Scientist: The target is a BrnT family toxin from Alphaproteobacteria, and the binder is an antibody Fv.

Target sequence: MYVVKREFSSFDWDENKRQINVEKHGIDFLVAARALSGTHVERRSDQNGECRILAICPETDRLIAVVYTMRDEICRIISARAARKNEREKYRQLLAG

Starting design, heavy chain (H:) and light chain (L:), each numbered sequentially: VH: QVQLVQSGAEVKKPGSSVKVSCKASGGSFNRLQSSWVRQAPGQGLEWMGSIDVAYGTTNYAQKFQGRVTITADESTSTAYMELSSLRSEDTAVYYCARWSPNLGLHWGQGTLVTVSS VL: DIQMTQSPSSVSASVGDRVTITCRASQGIYNSLNWYQQKPGKAPKLLIYAVGHLESGVPSRFSGSGSGTDFTLTISSLQPEDFATYYCQQELKGYTFGQGTKVEIK

Predicted starting complex, target first:
């Protein structure tokens, strides 16, 4: 994983998936978009030949895991969930914070 | 800094239509959604509808379904709200609003639409 | 559409008071709940998003809590600049607002 600070010009998602993600994980993609715009750590997480990125982002009082892909200049958010134990440890190792 | 500038106040007769514009200018701007909210004198905020500017997909409040049309022109960074079959109870300040992850929610200055006979 | 009901419709309070405003959704909205502040003649200002996350620049005396259908905005120690009308807003399906709560000086 690498420490990243990235400016996104715009965000995109499937609206049905946003609603399902809130129902399943309690995380709105709008919240995930704000978290992605801050300093975070990320790695490639490709699936079925699609370039995906897994980002571990601080979100107020916790760490969240956001999966996104870039389509031109648009950040497409695919899913967002609470970060797993190993993901939280990796974040701390890289950001010492 | 992102700014939303709306068209000027209008006076309309019952049964007519009004089209309010909202131009975005300045800074980086997230075009994820453009929303329209109105507020009658002394009353609360009432969401009318939204458009996903990138895809043109609209979502209208049930109360306004069939009377409201929200559109956007990406080339001019302008959103529009048209409300038809106006009645006196449609007298209100009409706000446009846009959400940005970096800058939060931004509101236009509001457009007073007065409907009187 | 999801209906949002606020209580009370108005509060008369003094500087330093703790103010609590409640908001109830007609169906579950998870944590898709925002709070806005509006002063006369001005556009609304976002205070809190996703139930309890403070917007940048919002003082820590503001807090939000709740889940599902029942939500609360709390001002721990009311300041002169906090006399305004407060609105809850759901954003799960559309963006419907509560009817507002006016916080007035006693």
């Amino acid at each position: 994983m690498y420490v990243v600070k990235r400016e996104f010009s715009s965000f995109d998602w499937d609206e049905n998936k946003r609603q399902i993600n809130v129902e399943k994980h309690g995380i709105d993609f709008l919240v995930a978009a704000r978290a992605l715009s801050g300093t975070h750590v990320e790695r490639r997480s490709d699936q079925n030949g699609e370039c995906r990125i897994l980002a571990i982002c601080p979100e107020t009082d916790r760490l969240i895991a956001v999966v996104y892909t870039m389509r031109d200049e648009i950040c497409r958010i695919i899913s967002a969930r609470a970060a797993r134990k190993n993901e939280r440890e990796k974040y701390r190792q890289l950001l010492a914070g | 800094q992102v700014q939303l500038v709306q068209s000027g106040a209008e006076v309309k007769k019952p049964g007519s239509s009004v089209k309010v514009s909202c131009k975005a200018s300045g800074g980086s701007f997230n075009r994820l959604q453009s929303s329209w909210v109105r507020q009658a004198p002394g009353q609360g905020l009432e969401w009318m509808g939204s458009i996903d500017v990138a895809y043109g997909t609209t979502n209208y409040a049930q109360k306004f379904q069939g009377r409201v049309t929200i559109t956007a022109d990406e080339s001019t960074s302008t959103a529009y709200m048209e409300l038809s079959s106006l009645r006196s109870e449609d007298t209100a300040v009409y706000y446009c609003a846009r959400w940005s992850p970096n800058l939060g929610l931004h509101w236009g200055q509001g457009t007073l639409v007065t409907v009187s006979s | 559409d999801i209906q949002m009901t606020q209580s009370p419709s108005s509060v008369s309070a003094s500087v330093g008071d703790r103010v609590t405003i409640t908001c109830r959704a007609s169906q579950g909205i998870y944590n898709s709940l925002n709070w806005y502040q509006q002063k006369p003649g001005k556009a609304p200002k976002l205070l809190i998003y996703a139930v309890g996350h403070l917007e940048s620049g919002v003082p820590s005396r503001f807090s939000g809590s709740g889940s599902g259908t029942d939500f609360t905005l709390t001002i721990s120690s009311l300041q002169p600049e906090d006399f305004a009308t407060y609105y809850c807003q759901q954003e799960l399906k559309g963006y419907t607002f509560g009817q507002g709560t006016k916080v007035e000086i006693k």

Every structure and every outcome we discuss here is a computed prediction; none of it has been measured. The first change is L:Y30->K, in CDR-L1. What does Y30 touch, and how does the lysine do?

Colleague: The model can't place the starting design on the target with confidence, so Y30 has no contacts we can trust. The change ranks worse, and the starting design remains the template. The lysine version has no trustworthy placement either, so the contacts don't explain the drop. Trading an aromatic ring for a positive charge may simply suit this spot poorly.

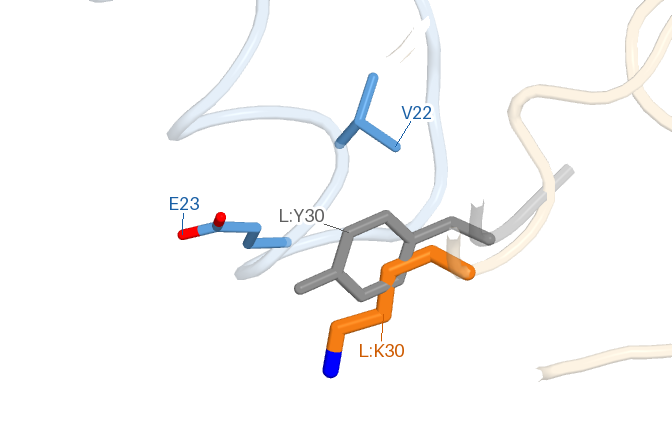
L:Y30->K, with the old side chain in gray, the new one in orange and target residues V22 and E23 in blue. Each close-up shows one of several predicted models, with close polar atoms joined by dashes; the text follows the consensus of the predictions, so the two can differ.

Scientist: Next is a double change in CDR-L3, L:L92->T with L:K93->S. Both old residues again lack a reliable placement. Does the pair help?

Colleague: By the model, this design is less likely to bind, so the template stays as it is. The pair removes a greasy side chain and a positive charge together, and with no dependable contacts before or after, neither loss can be singled out.

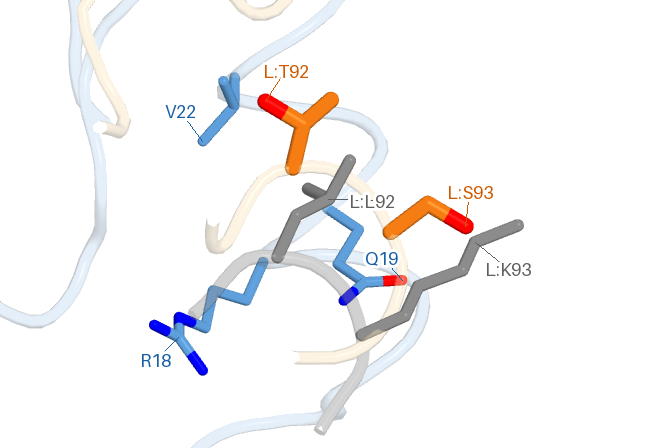
L:L92->T and L:K93->S, drawn with target residues R18, Q19 and V22.

Scientist: Then L:H53->F, in CDR-L2. It swaps a polar ring for a greasy one, and H53 has no settled contacts in the template. Which way does it go?

Colleague: It is predicted to diminish binding, and H53 stays. Phenylalanine can't hydrogen-bond through its side chain as histidine can, which may matter here, but no confident contact supports that yet.

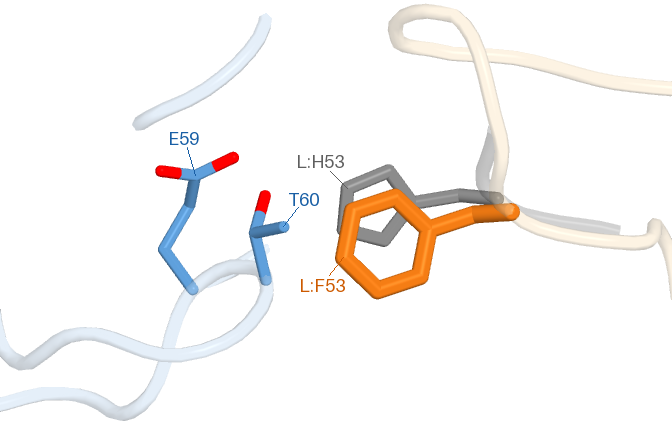
L:H53->F, with the old binder laid onto the new pose, near target residues E59 and T60.

Scientist: Now L:E91->L, in CDR-L3. An acidic side chain becomes a greasy one, and E91 has no reliable contacts to report. What happens?

Colleague: The modelled interaction gets much stronger, and L91 joins the template. The antibody now has a confident placement, in which the backbone of L91 hydrogen-bonds to the target's R18. That bond doesn't come from the leucine side chain, so it can't fully explain the gain. One inference is that dropping a negative charge, which is costly to bury, makes this contact easier to form.

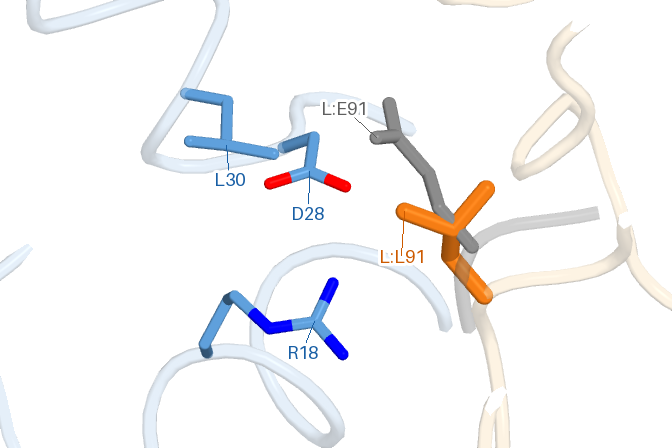
L:E91->L, drawn with target residues R18, D28 and L30.

Scientist: With contacts to read, take H:R31->T in CDR-H1 together with L:Y95->H in CDR-L3. In the template, R31 lies against the target's I74, and Y95 only grazes E15 and R18. Does the combination pay off?

Colleague: No, this design ranks worse, and the template is unchanged. Neither new residue keeps a steady contact. Elsewhere, H:Y55 gains packing against D12 and H:N102 a hydrogen bond to the backbone of F8, while H:W99 loses A33. The threonine is shorter and uncharged, so lost reach is a plausible cause, but the two changes can't be separated.

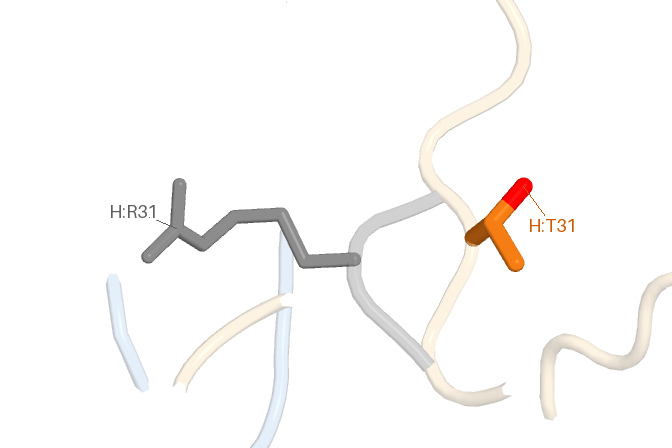
H:R31->T, with the old binder laid onto the new pose and no target residue close enough to be drawn.

Scientist: What about H:Q33->N in CDR-H1? Q33 hydrogen-bonds to the target's E15, and asparagine carries the same amide on a shorter arm.

Colleague: The change is predicted to be neutral, so Q33 is kept. N33 makes no steady contact, probably because it is too short to reach E15. H:L32 also loses W13, while H:N102 picks up a hydrogen bond to the backbone of F8, which may offset some of the loss.

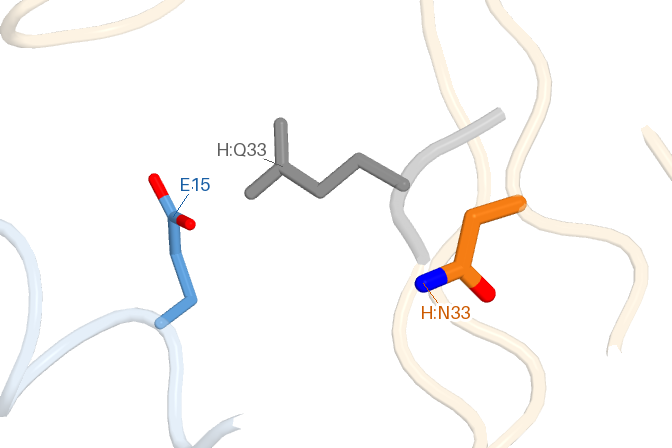
H:Q33->N, drawn with target residue E15.

Scientist: Next is L:Y49->Q, at a framework position. Y49 packs against the target's V31 and R34. Can glutamine stand in?

Colleague: It is predicted to be strongly deleterious, and Y49 stays. The confident placement disappears altogether, so there are no new contacts to compare. Glutamine lacks the broad aromatic face that can cover a valine and the flat end of an arginine, which is the likely reason.

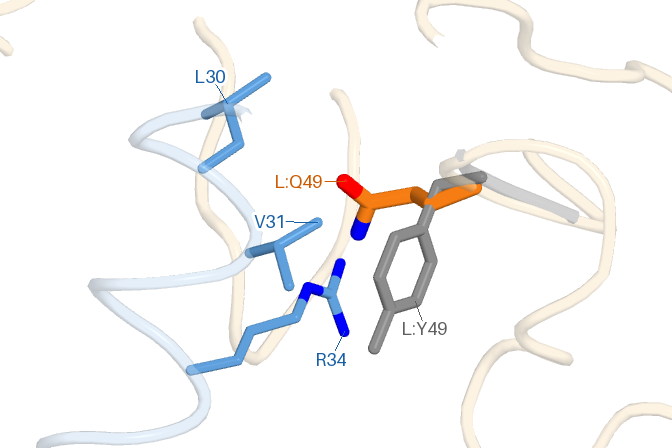
L:Y49->Q, with the variant laid onto the earlier design's pose, near target residues L30, V31 and R34.

Scientist: Back to CDR-L1 with L:Y30->M. In the current template, Y30 sits against V22 and E23. Does methionine change anything?

Colleague: Hardly: the two rank about level, and the template keeps Y30. M30 still covers V22 but no longer E23, and L:H53 gains a contact with E59. Both side chains are large and can cover a greasy valine, which would explain why little changes.

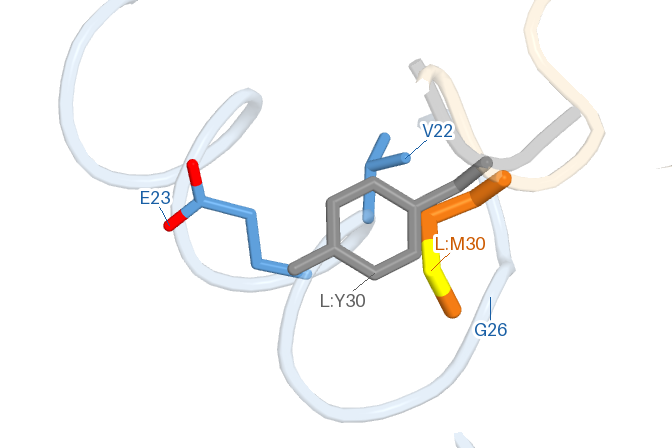
L:Y30->M, drawn with target residues V22, E23 and G26.

Scientist: Then L:S32->K, also in CDR-L1. S32 has only light contact with V22 and D28, and the lysine would bring a positive charge near that aspartate. Is that useful?

Colleague: By the model, this design is far less likely to bind, and S32 stays. The confident placement is lost. Opposite charges might have attracted, but the long lysine probably doesn't fit where a small serine sits.

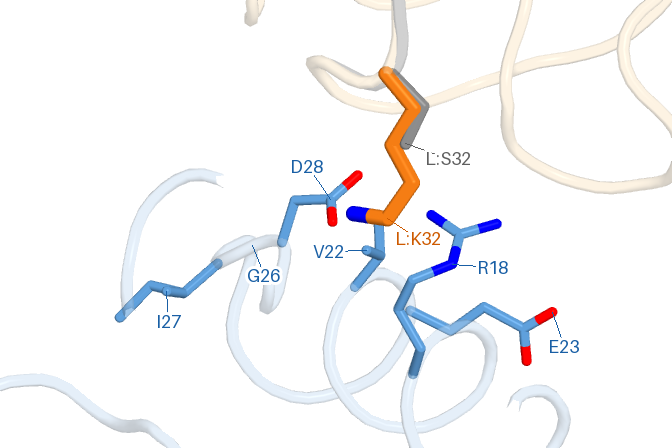
L:S32->K, with the variant laid onto the earlier design's pose, near target residues R18, V22, E23, G26, I27 and D28.

Scientist: Another pair: H:D52->E in CDR-H2 with L:Y30->A in CDR-L1. D52 just brushes W13, while Y30 covers V22 and E23. How does this one fare?

Colleague: The modelled interaction gets much weaker, and neither change is carried forward. No confident placement survives. Alanine removes most of the bulk over V22, whereas glutamate keeps the charge and adds length. Either could be responsible, and this design doesn't tell us which.

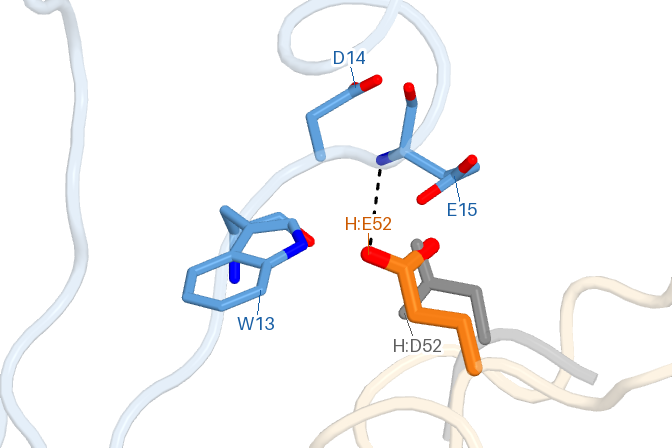
H:D52->E, drawn with target residues W13, D14 and E15.

Scientist: Now H:G104->Q, in CDR-H3. The glycine has no side chain and makes only marginal contact with the target's R34. What does glutamine do?

Colleague: It is predicted to boost binding, and Q104 enters the template. Oddly, Q104 touches R34 as lightly as the glycine did. The differences lie elsewhere: H:N30 now packs on F11 and hydrogen-bonds to its backbone, and H:L103 reaches F11 too. In exchange, H:Y55 loses R76, H:W99 loses A33 and H:P101 loses F11. The local contacts don't explain the gain; glutamine may steady the loop, since glycine is unusually flexible.

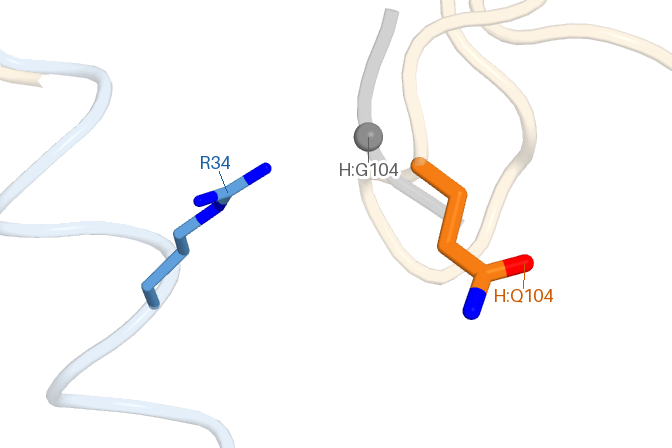
H:G104->Q, drawn with target residue R34.

Scientist: Next, H:L32->R in CDR-H1. L32 nestles against F11, D12 and W13. Could an arginine do more beside that aspartate?

Colleague: It ranks worse, and L32 stays. R32 keeps only W13. The neighboring H:R31 loses its salt bridge with D12, though it also moves away from the like-charged R76, and H:N30 no longer packs on F11. A charged side chain is probably a poorer partner than leucine for the greasy F11 and W13.

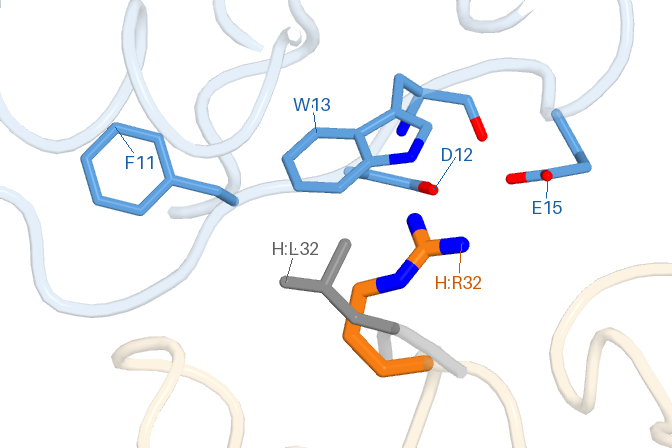
H:L32->R, drawn with target residues F11, D12, W13 and E15.

Scientist: Then a light-chain pair, L:S32->K with L:Y49->E. S32 lightly touches V22 and D28; Y49 packs on V31 and R34. Might the glutamate pair with that arginine?

Colleague: The pair is predicted to diminish binding severely, and the template doesn't change. Again there is no confident placement, so no such pairing can be seen. S32->K alone already does this much harm on an earlier template, so the share due to Y49->E stays unknown.

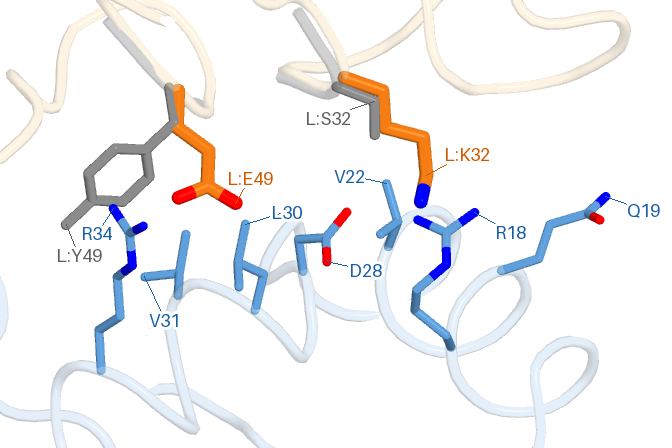
L:Y49->E and L:S32->K, with the variant laid onto the earlier design's pose, near target residues R18, Q19, V22, D28, L30, V31 and R34.

Scientist: Back to CDR-H3 for H:L103->Y. L103 packs against F11, L30, A33 and R34, and its backbone hydrogen-bonds to R34. Is a larger, aromatic side chain an improvement?

Colleague: No, it is predicted to be deleterious, so L103 stays. Y103 keeps the backbone bond and the packing on L30 and R34, and adds V31, but gives up F11 and A33. H:N30 also loses F11, and H:R31 its salt bridge with D12. The bulkier ring probably fits this greasy patch less neatly than leucine.

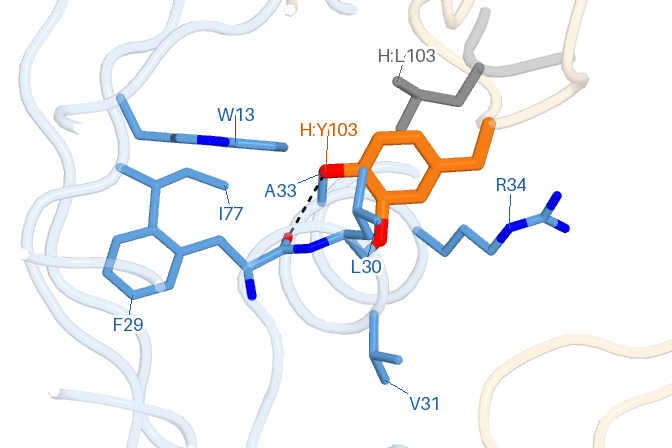
H:L103->Y, drawn with target residues W13, F29, L30, V31, A33, R34 and I77.

Scientist: And H:N30->W in CDR-H1 together with L:L92->Y in CDR-L3? N30 hydrogen-bonds to S10 and to the backbone of F11 and packs on both, while L92 covers V22.

Colleague: This design ranks better, and both changes go into the template. W30 has no steady contact, so N30's bonds are gone. The backbone of Y92 hydrogen-bonds to Q19. Elsewhere, H:Y55 regains R76, H:P101 forms a backbone-to-backbone bond with F11, and H:L103 reaches W13 but no longer packs on R34; L:H53 loses its bond to T60. The contacts don't show which change deserves the credit.

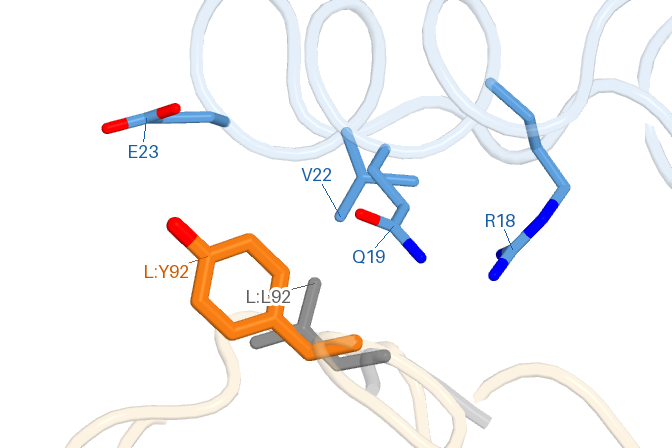
L:L92->Y, drawn with target residues R18, Q19, V22 and E23.

Scientist: So which design comes out on top?

Colleague: That last one, carrying L:E91->L, H:G104->Q, H:N30->W and L:L92->Y. It ranks far better than the starting design, with a confident predicted interface.

Final design, H: and L: chains: VH: QVQLVQSGAEVKKPGSSVKVSCKASGGSFWRLQSSWVRQAPGQGLEWMGSIDVAYGTTNYAQKFQGRVTITADESTSTAYMELSSLRSEDTAVYYCARWSPNLQLHWGQGTLVTVSS VL: DIQMTQSPSSVSASVGDRVTITCRASQGIYNSLNWYQQKPGKAPKLLIYAVGHLESGVPSRFSGSGSGTDFTLTISSLQPEDFATYYCQQLYKGYTFGQGTKVEIK

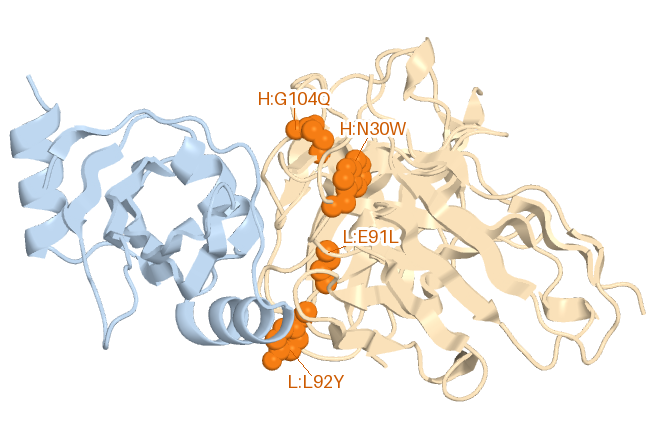
The whole final complex, with the target in pale blue, the binder in pale orange and the side chains that differ from the start as orange spheres.

Scientist: What, then, does this target want from a binder?

Colleague: The predictions favor greasy side chains from the heavy chain over F11, W13, L30 and A33. Leucine does this at H:32 and H:103, where arginine and tyrosine, respectively, rank worse. Around that patch, charge and polarity matter: in the final model H:R31 pairs with D12, H:Q33 bonds to E15 and L:E55 pairs with R34. Of these, Q33 tolerates a shorter side chain, R31 is tested only within a pair, and E55 is never tested.

On the light chain, keep the aromatic Y49 against V31 and R34; glutamine there costs the confident placement. Keep position 32 small, and avoid lysine. Position 30 favors a large side chain over V22: tyrosine and methionine rank alike, lysine does worse on the starting design, and alanine is tested only alongside another change. At 53, histidine, which bonds to E59 in the final model, is favored over phenylalanine. At 91, avoid the acidic glutamate; leucine is far better.

Hold the rest loosely. H:Q104 helps without a clear contact to explain it, and H:W30 and L:Y92 are only known to help together.